# Mutating a minibinder against a Eubacterium mannose-6-phosphate isomerase

The target is a cupin superfamily mannose-6-phosphate isomerase from Eubacterium, possibly a single domain of it.

Target sequence: MIIQKADKKIEERQEMRGGVGNVIIEHVLPENEMCGAGRLYAKMIVPPGHSVGNHDHIHEREIYYILKGNAQGMDDGVSCTLSEGDVMITKDGGSHSIRNIDQGDLEVMALILFEADNE

Starting binder: GFDFEKSLEEKRQEVIARIRKKAGGEKEAAEKAINFLNQLLAVIKENQDAFEQQVVKLAKEMKAGGLSPIGYKLAALVVRSANVIRADLLAQ

Folding the sequences together gives this model.
Amino acid sequence: MIIQKADKKIEERQEMRGGVGNVIIEHVLPENEMCGAGRLYAKMIVPPGHSVGNHDHIHEREIYYILKGNAQGMDDGVSCTLSEGDVMITKDGGSHSIRNIDQGDLEVMALILFEADNE
Amino acid sequence: GFDFEKSLEEKRQEVIARIRKKAGGEKEAAEKAINFLNQLLAVIKENQDAFEQQVVKLAKEMKAGGLSPIGYKLAALVVRSANVIRADLLAQ
């Protein structure tokens, strides 16, 4: 299967998780192509001053990988500025938010994996 | 054509069988997990946009009454399974 850039599914979320403004979600692959390992593999495009509000993850983890720009991240109450190449991982039972603090678009790769049933 | 209701019911029955097998005779834990599954599948049918938030809400409500170790594993199985069912049905 080959998915060219122009054929990717684009989703727009308004005030995502109680955040500010819109967030554009460019899906890397259809959700069912995650093969039960997760539910999201996408690029988030966050315009200046926009955000994804604080929200919880249960029985899953989410990874944000910063592709471009600068962000204010919050992970379980720990605040950090994030730049290109930085990663924020929110684990099962955790909560997080992210805000674009740059003057250009913030681009973040988002990956949601289900927690393994180890036992 | 594709029969959404029939496909959803078939997938539901498959997950129920997995819940009962994993519960290993823990009947109360199994029934609590089956109820959680039914709640999530109802959200898939009625309000796809609310699914992500409802998973968190319903999981917290289920845990508020206490959850055994096997109950926690069954809850994880339900969350994973409901997400897979949702993804498969949306691909139709």
């Amino acid at each position: 299967m080959i998915i060219q850039k122009a054929d990717k599914k684009i989703e727009e979320r308004q005030e995502m998780r109680g955040g500010v403004g819109n967030v554009i979600i460019e899906h890397v692959l259809p959700e069912n192509e995650m093969c039960g390992a997760g539910r999201l593999y996408a690029k988030m495009i966050v315009p200046p001053g926009h955000s994804v509000g604080n929200h919880d993850h249960i029985h899953e983890r989410e990874i944000y990988y910063i592709l471009k720009g600068n962000a204010q991240g919050m992970d379980d109450g720990v605040s950090c500025t994030l730049s290109e190449g930085d990663v924020m991982i929110t684990k099962d039972g955790g909560s997080h938010s992210i805000r674009n603090i740059d003057q250009g678009d913030l681009e973040v790769m988002a990956l949601i994996l289900f927690e393994a049933d180890n036992e | 054509g594709f029969d959404f209701e029939k496909s959803l019911e078939e997938k539901r029955q498959e997950v129920i069988a997995r819940i009962r097998k994993k519960a290993g005779g823990e009947k109360e834990a199994a029934e609590k997990a089956i109820n959680f599954l039914n709640q999530l599948l109802a959200v898939i049918k009625e309000n796809q946009d609310a699914f992500e938030q409802q998973v968190v809400k319903l999981a917290k409500e289920m845990k508020a009454g206490g959850l055994s170790p096997i109950g926690y594993k069954l809850a994880a199985l339900v969350v994973r399974s409901a997400n897979v069912i949702r993804a498969d049905l949306l691909a139709q």

All structures and binding outcomes here are computed predictions, and experiments might disagree with them.

## 1. R80L

Binder Arg80, in helix 4, lay against the target's Phe114. With leucine there, predicted binding was much weaker than for the starting design. The variant could not be placed reliably on the target. Arginine offers an aromatic ring both a long stalk and a positive tip, and the shorter, purely greasy leucine may have been a poor substitute.

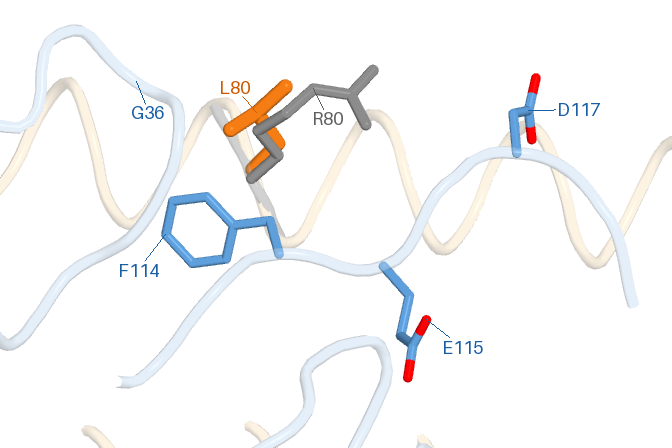
R80L near target Phe114, Glu115 and Asp117, with the old side chain gray, the new one orange and target residues blue. Each close-up shows one of several predicted models, with close polar atoms joined by dashes; the text follows the consensus of the predictions, so the two can differ.

## 2. N83D

One helical turn along, binder Asn83 also touched target Phe114. Aspartate made predicted binding much weaker, and the modelled binding position became uncertain. The two side chains have nearly the same shape, so a negative charge beside the ring is the likely culprit.

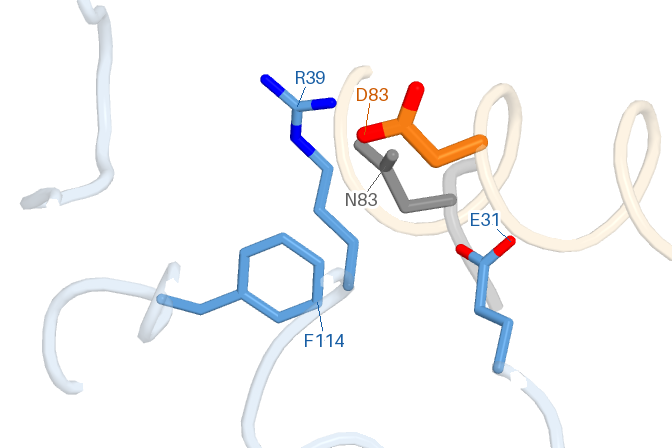
N83D with target Glu31, Arg39 and Phe114.

## 3. A82L

Ala82, in the binder's helix 4, had no consistent partner on the target. Predicted binding nevertheless weakened with leucine, and no trustworthy arrangement of the complex emerged. Contacts do not explain this, though the added bulk may have disturbed the binder's own fold.

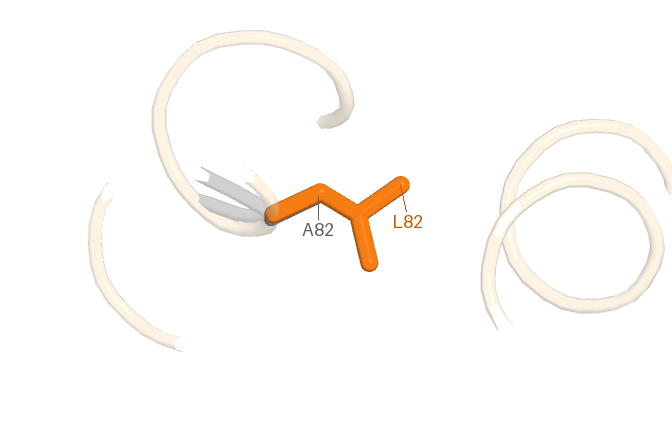
A82L, with no target residue near enough to draw.

## 4. E52D

Binder Glu52, in helix 3, formed salt bridges with target Arg13, Arg17 and Arg39. Shortening it to aspartate gave stronger predicted binding, and this variant became the running best.

Asp52 kept the bridges to Arg17 and Arg39, while the binder's Asp49 and Gln48 took over target Arg13. Elsewhere, binder Arg86 lost its bridge to target Glu31. The shorter acid probably let helix 3 share out the arginines more comfortably.

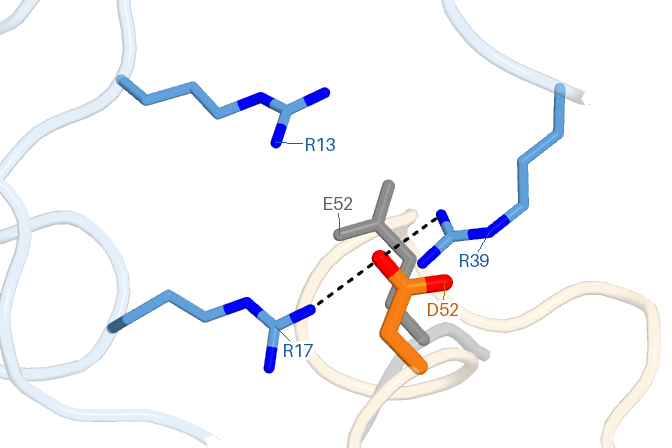
E52D with target Arg13, Arg17 and Arg39.

## 5. A75Q

Binder Ala75 was among the helix 4 residues surrounding His59, on a target loop. Glutamine strengthened predicted binding and joined E52D in the running best. It kept the contact and added a hydrogen bond to the histidine. That bond plausibly explains the gain, since an amide can pair with the ring's nitrogens and a methyl group cannot.

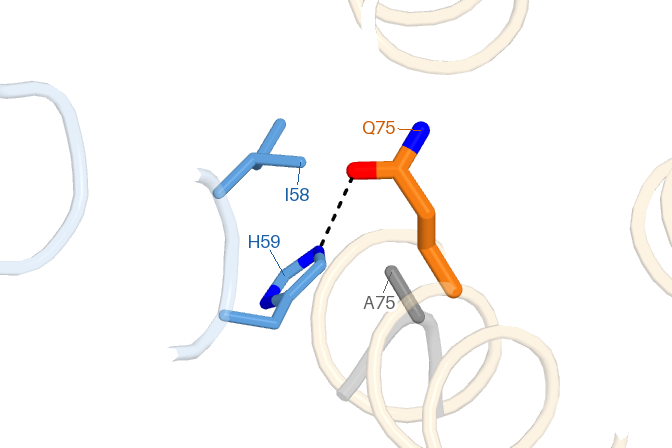
A75Q with target Ile58 and His59.

## 6. N83S and D88Y

In the running best, binder Asn83 touched target Arg39 and Phe114, and binder Asp88 grazed target Asn32. Together, the two mutations left predicted binding weaker. Ser83 reached only Phe114, Tyr88 found no lasting partner, and binder Ala87 came away from Asn32. Either loss could matter, so neither mutation can be blamed alone.

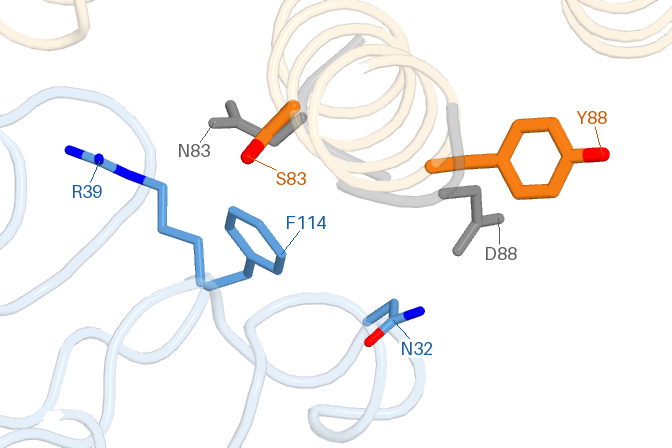
N83S and D88Y with target Asn32, Arg39 and Phe114.

## 7. Y72H

Binder Tyr72 rested against target His59 and hydrogen-bonded to target Asp92. Histidine left predicted binding about the same, and it was not kept. His72 only brushed His59, the Asp92 bond disappeared, and binder Arg80 lost a hydrogen bond to the backbone of target Glu115. These interactions apparently contributed little overall.

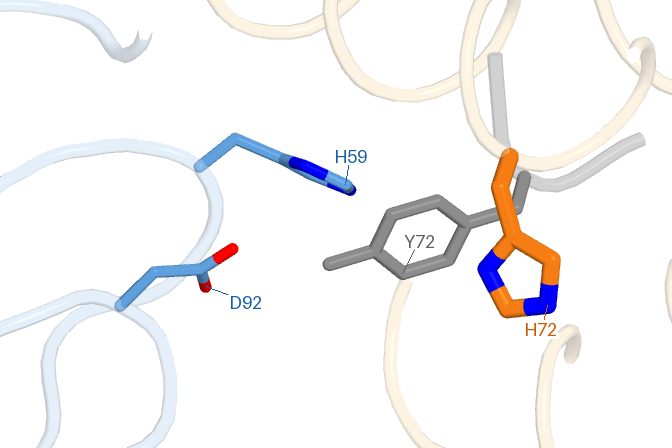
Y72H with target His59 and Asp92.

## 8. A76E

Binder Ala76 also sat against target His59. Predicted binding was weaker with glutamate. Glu76 still met the histidine but brought its negative charge close to target Asp117, which suggests repulsion as the cause.

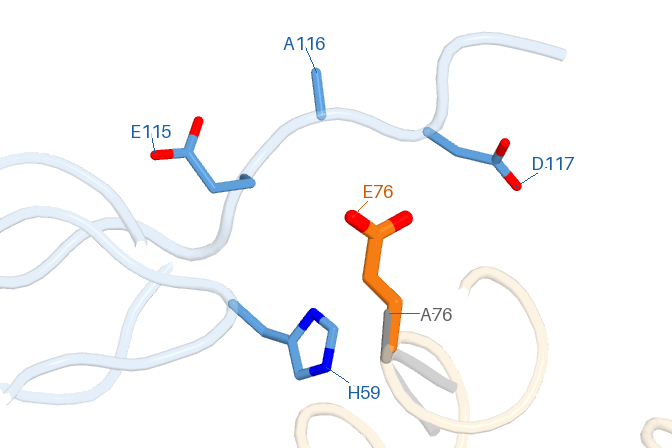
A76E with target His59, Glu115 and Asp117.

## 9. A87G

Binder Ala87 nestled against Glu31 and Asn32, in a target helix. Glycine made no real difference to predicted binding, so alanine stayed. Only a faint contact with Glu31 remained, implying that this methyl group was a minor contributor.

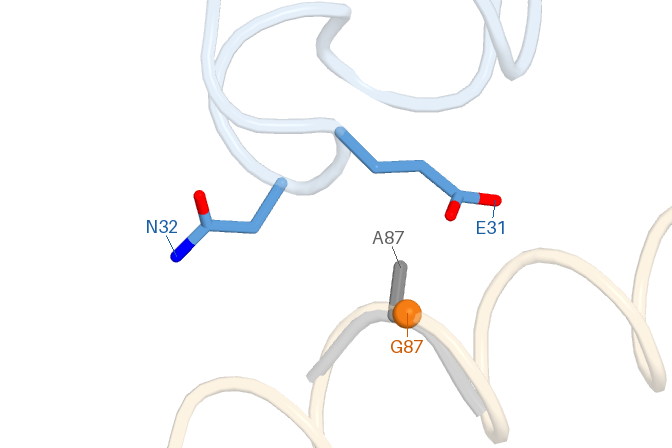
A87G with target Glu31 and Asn32.

## 10. D49F and V79A

Binder Asp49 formed salt bridges with target Arg13 and Arg17 and hydrogen-bonded to the latter's backbone, while binder Val79 touched target His59. The double variant had weaker predicted binding.

Phe49 leaned on target Arg13 and Met16 without any charge pairing, and Ala79 hardly reached His59. Neighboring helix 3 contacts shifted, and binder Arg86 regained target Glu31. Removing an acid from among arginines is a plausible cause, but the smaller residue at 79 may have shared the blame.

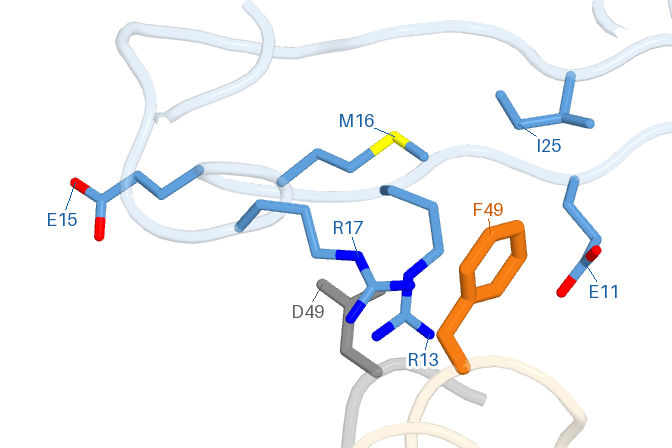
D49F with target Arg13, Met16 and Arg17.

## 11. A76Y

This variant put tyrosine in place of binder Ala76, next to target His59. Predicted binding became much weaker. Tyr76 touched target His59, Glu115 and Asp117 and hydrogen-bonded to Asp92, which binder Tyr72 released. A richer set of contacts was therefore no guarantee of improvement. Taken with A76E, the result suggests that this site has little room for a large side chain.

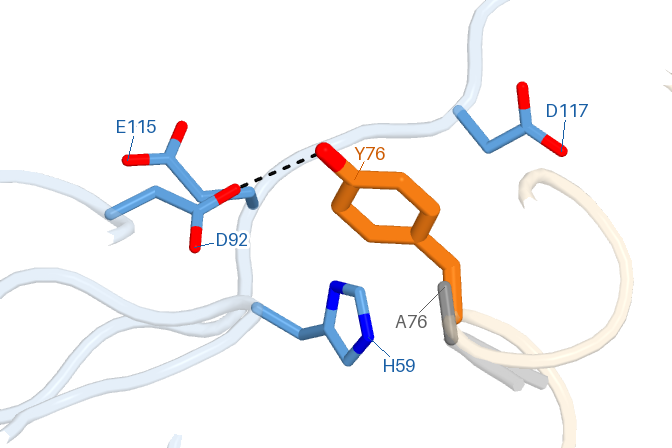
A76Y with target His59, Asp92, Glu115 and Asp117.

## 12. R80S

In the running best, binder Arg80 met target Phe114 and hydrogen-bonded to the backbone of target Glu115. Serine weakened predicted binding. It still touched the ring but lost the hydrogen bond. Because Y72H shed that bond without harm, the likelier loss, for both serine and leucine, was arginine's reach and positive charge near an acidic stretch of the target.

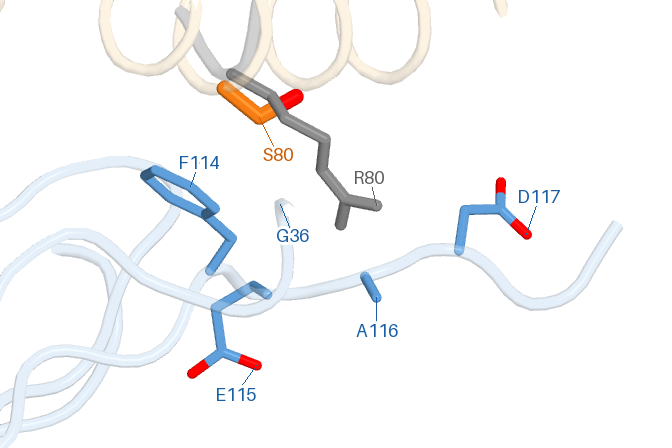
R80S with target Phe114, Glu115 and Asp117.

## 13. A91N

Binder Ala91, near the end of helix 4, contacted target Asn32. Predicted binding was essentially unchanged with asparagine, which was not adopted. Asn91 skimmed target Lys9, Glu31 and Asn32, as might be expected at a loosely held rim.

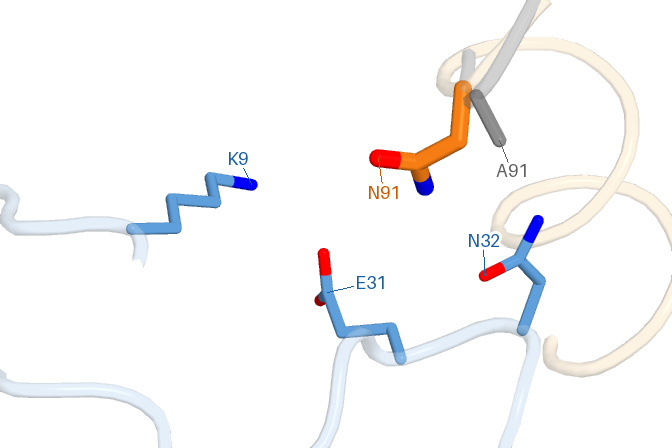
A91N with target Lys9, Glu31 and Asn32.

## 14. V79I

Binder Val79 lay alongside target His59. The isoleucine variant matched the running best in predicted binding and did not replace it. Ile79 made the same contact, so the extra carbon seemed to fit without finding anything new.

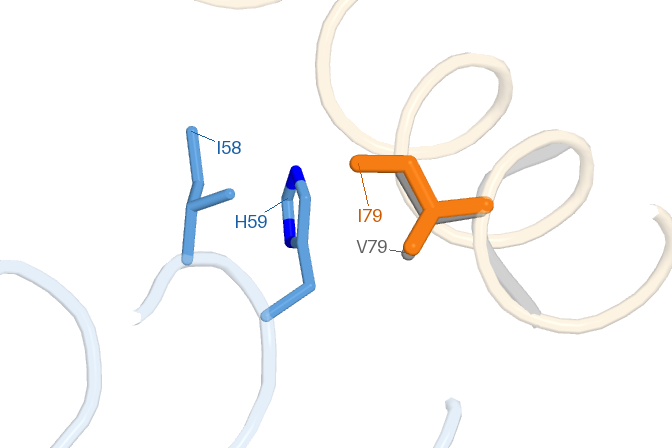
V79I with target Ile58 and His59.

## 15. K22L

Lys22, in the binder's helix 1, formed a salt bridge with target Asp117. Leucine had little effect on predicted binding, and lysine was retained. Leu22 made no persistent target contact, while binder Asp49 settled against target Arg17. The lost bridge was probably worth little, as is common for pairs exposed to water.

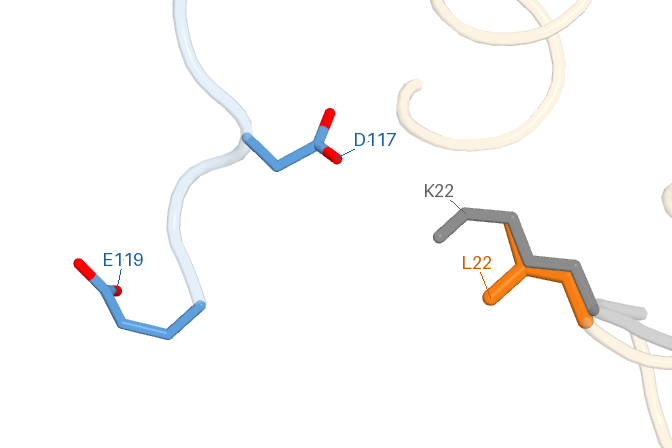
K22L with target Asp117 and Glu119.

## 16. E46L and N83Y

Glu46, in a binder loop, had no regular target contact, whereas binder Asn83 touched target Arg39 and Phe114. Predicted binding was stronger with the pair, and both mutations entered the running best.

Leu46 stayed clear of the target, and Tyr83 met the same partners as asparagine had. An aromatic ring suits both an arginine and a phenylalanine, and broader, uncharged coverage would fit the earlier results with aspartate and serine. Still, neither mutation was tested alone, so the credit cannot be assigned.

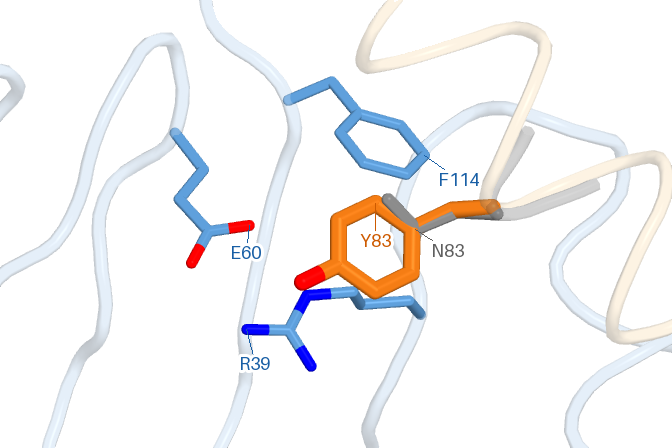
N83Y with target Arg39, Glu60 and Phe114.

## 17. V84I and D88S

Binder Val84 made glancing contact with target Gly36, as binder Asp88 did with target Asn32. This combination made predicted binding much weaker. Ile84 pressed against Gly36, Ser88 had no stable partner, and binder Ala87 lost Asn32. Crowding at the glycine may have pushed the helix away. However, Asn32 was also lost in the other variant lacking Asp88, so either mutation could be responsible.

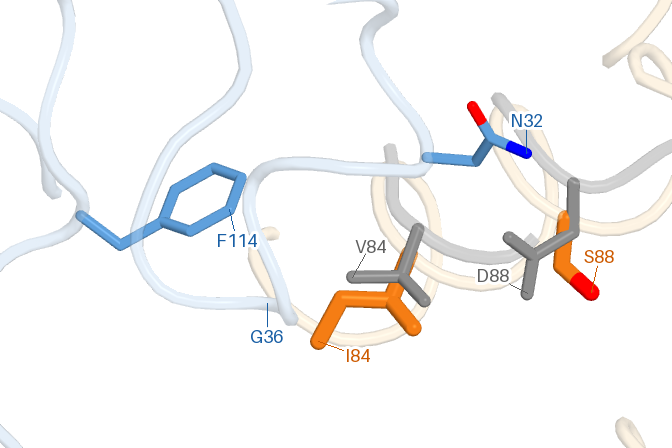
V84I and D88S with target Asn32, Gly36 and Phe114.

## The resulting design

The best design was variant 16, carrying E46L, E52D, A75Q and N83Y. Its predicted binding was much stronger than the starting design's, and its interface was modelled with confidence.

Final binder: GFDFEKSLEEKRQEVIARIRKKAGGEKEAAEKAINFLNQLLAVIKLNQDAFDQQVVKLAKEMKAGGLSPIGYKLQALVVRSAYVIRADLLAQ

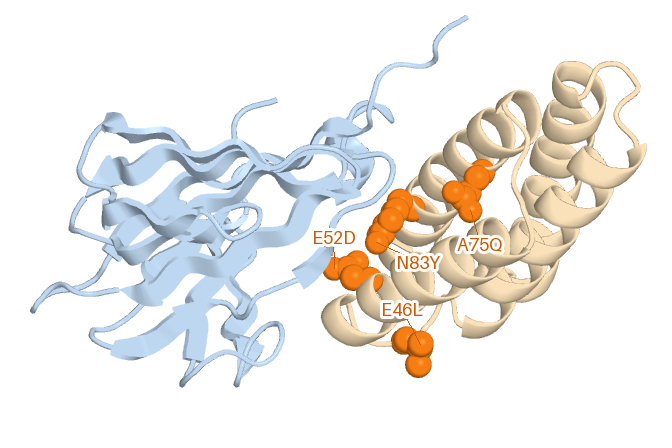
The final complex, with the target pale blue, the binder pale orange and the mutated side chains as orange spheres.

## What this target wants from a binder

The predictions favor short acids on helix 3, binder Asp49 and Asp52, facing target Arg13, Arg17 and Arg39. The binder's Val56, Ala59 and Lys60 continue that face against target Asp56 and Ile58, though they were never varied.

On helix 4, the predictions favor surrounding target His59 with a hydrogen-bonding glutamine at 75, a small alanine at 76 and valine or isoleucine at 79. For target Phe114 they favor arginine at binder position 80 and probably tyrosine at 83, which was only tested together with Leu46. Binder positions 22, 72, 87 and 91 each tolerated the substitution tried.

The predictions argue against acids at binder positions 76 and 83, bulk at 76 and 82, and replacing Arg80. They also suggest caution in changing the binder's Asp49, Val84 or Asp88, although that evidence comes only from paired mutations.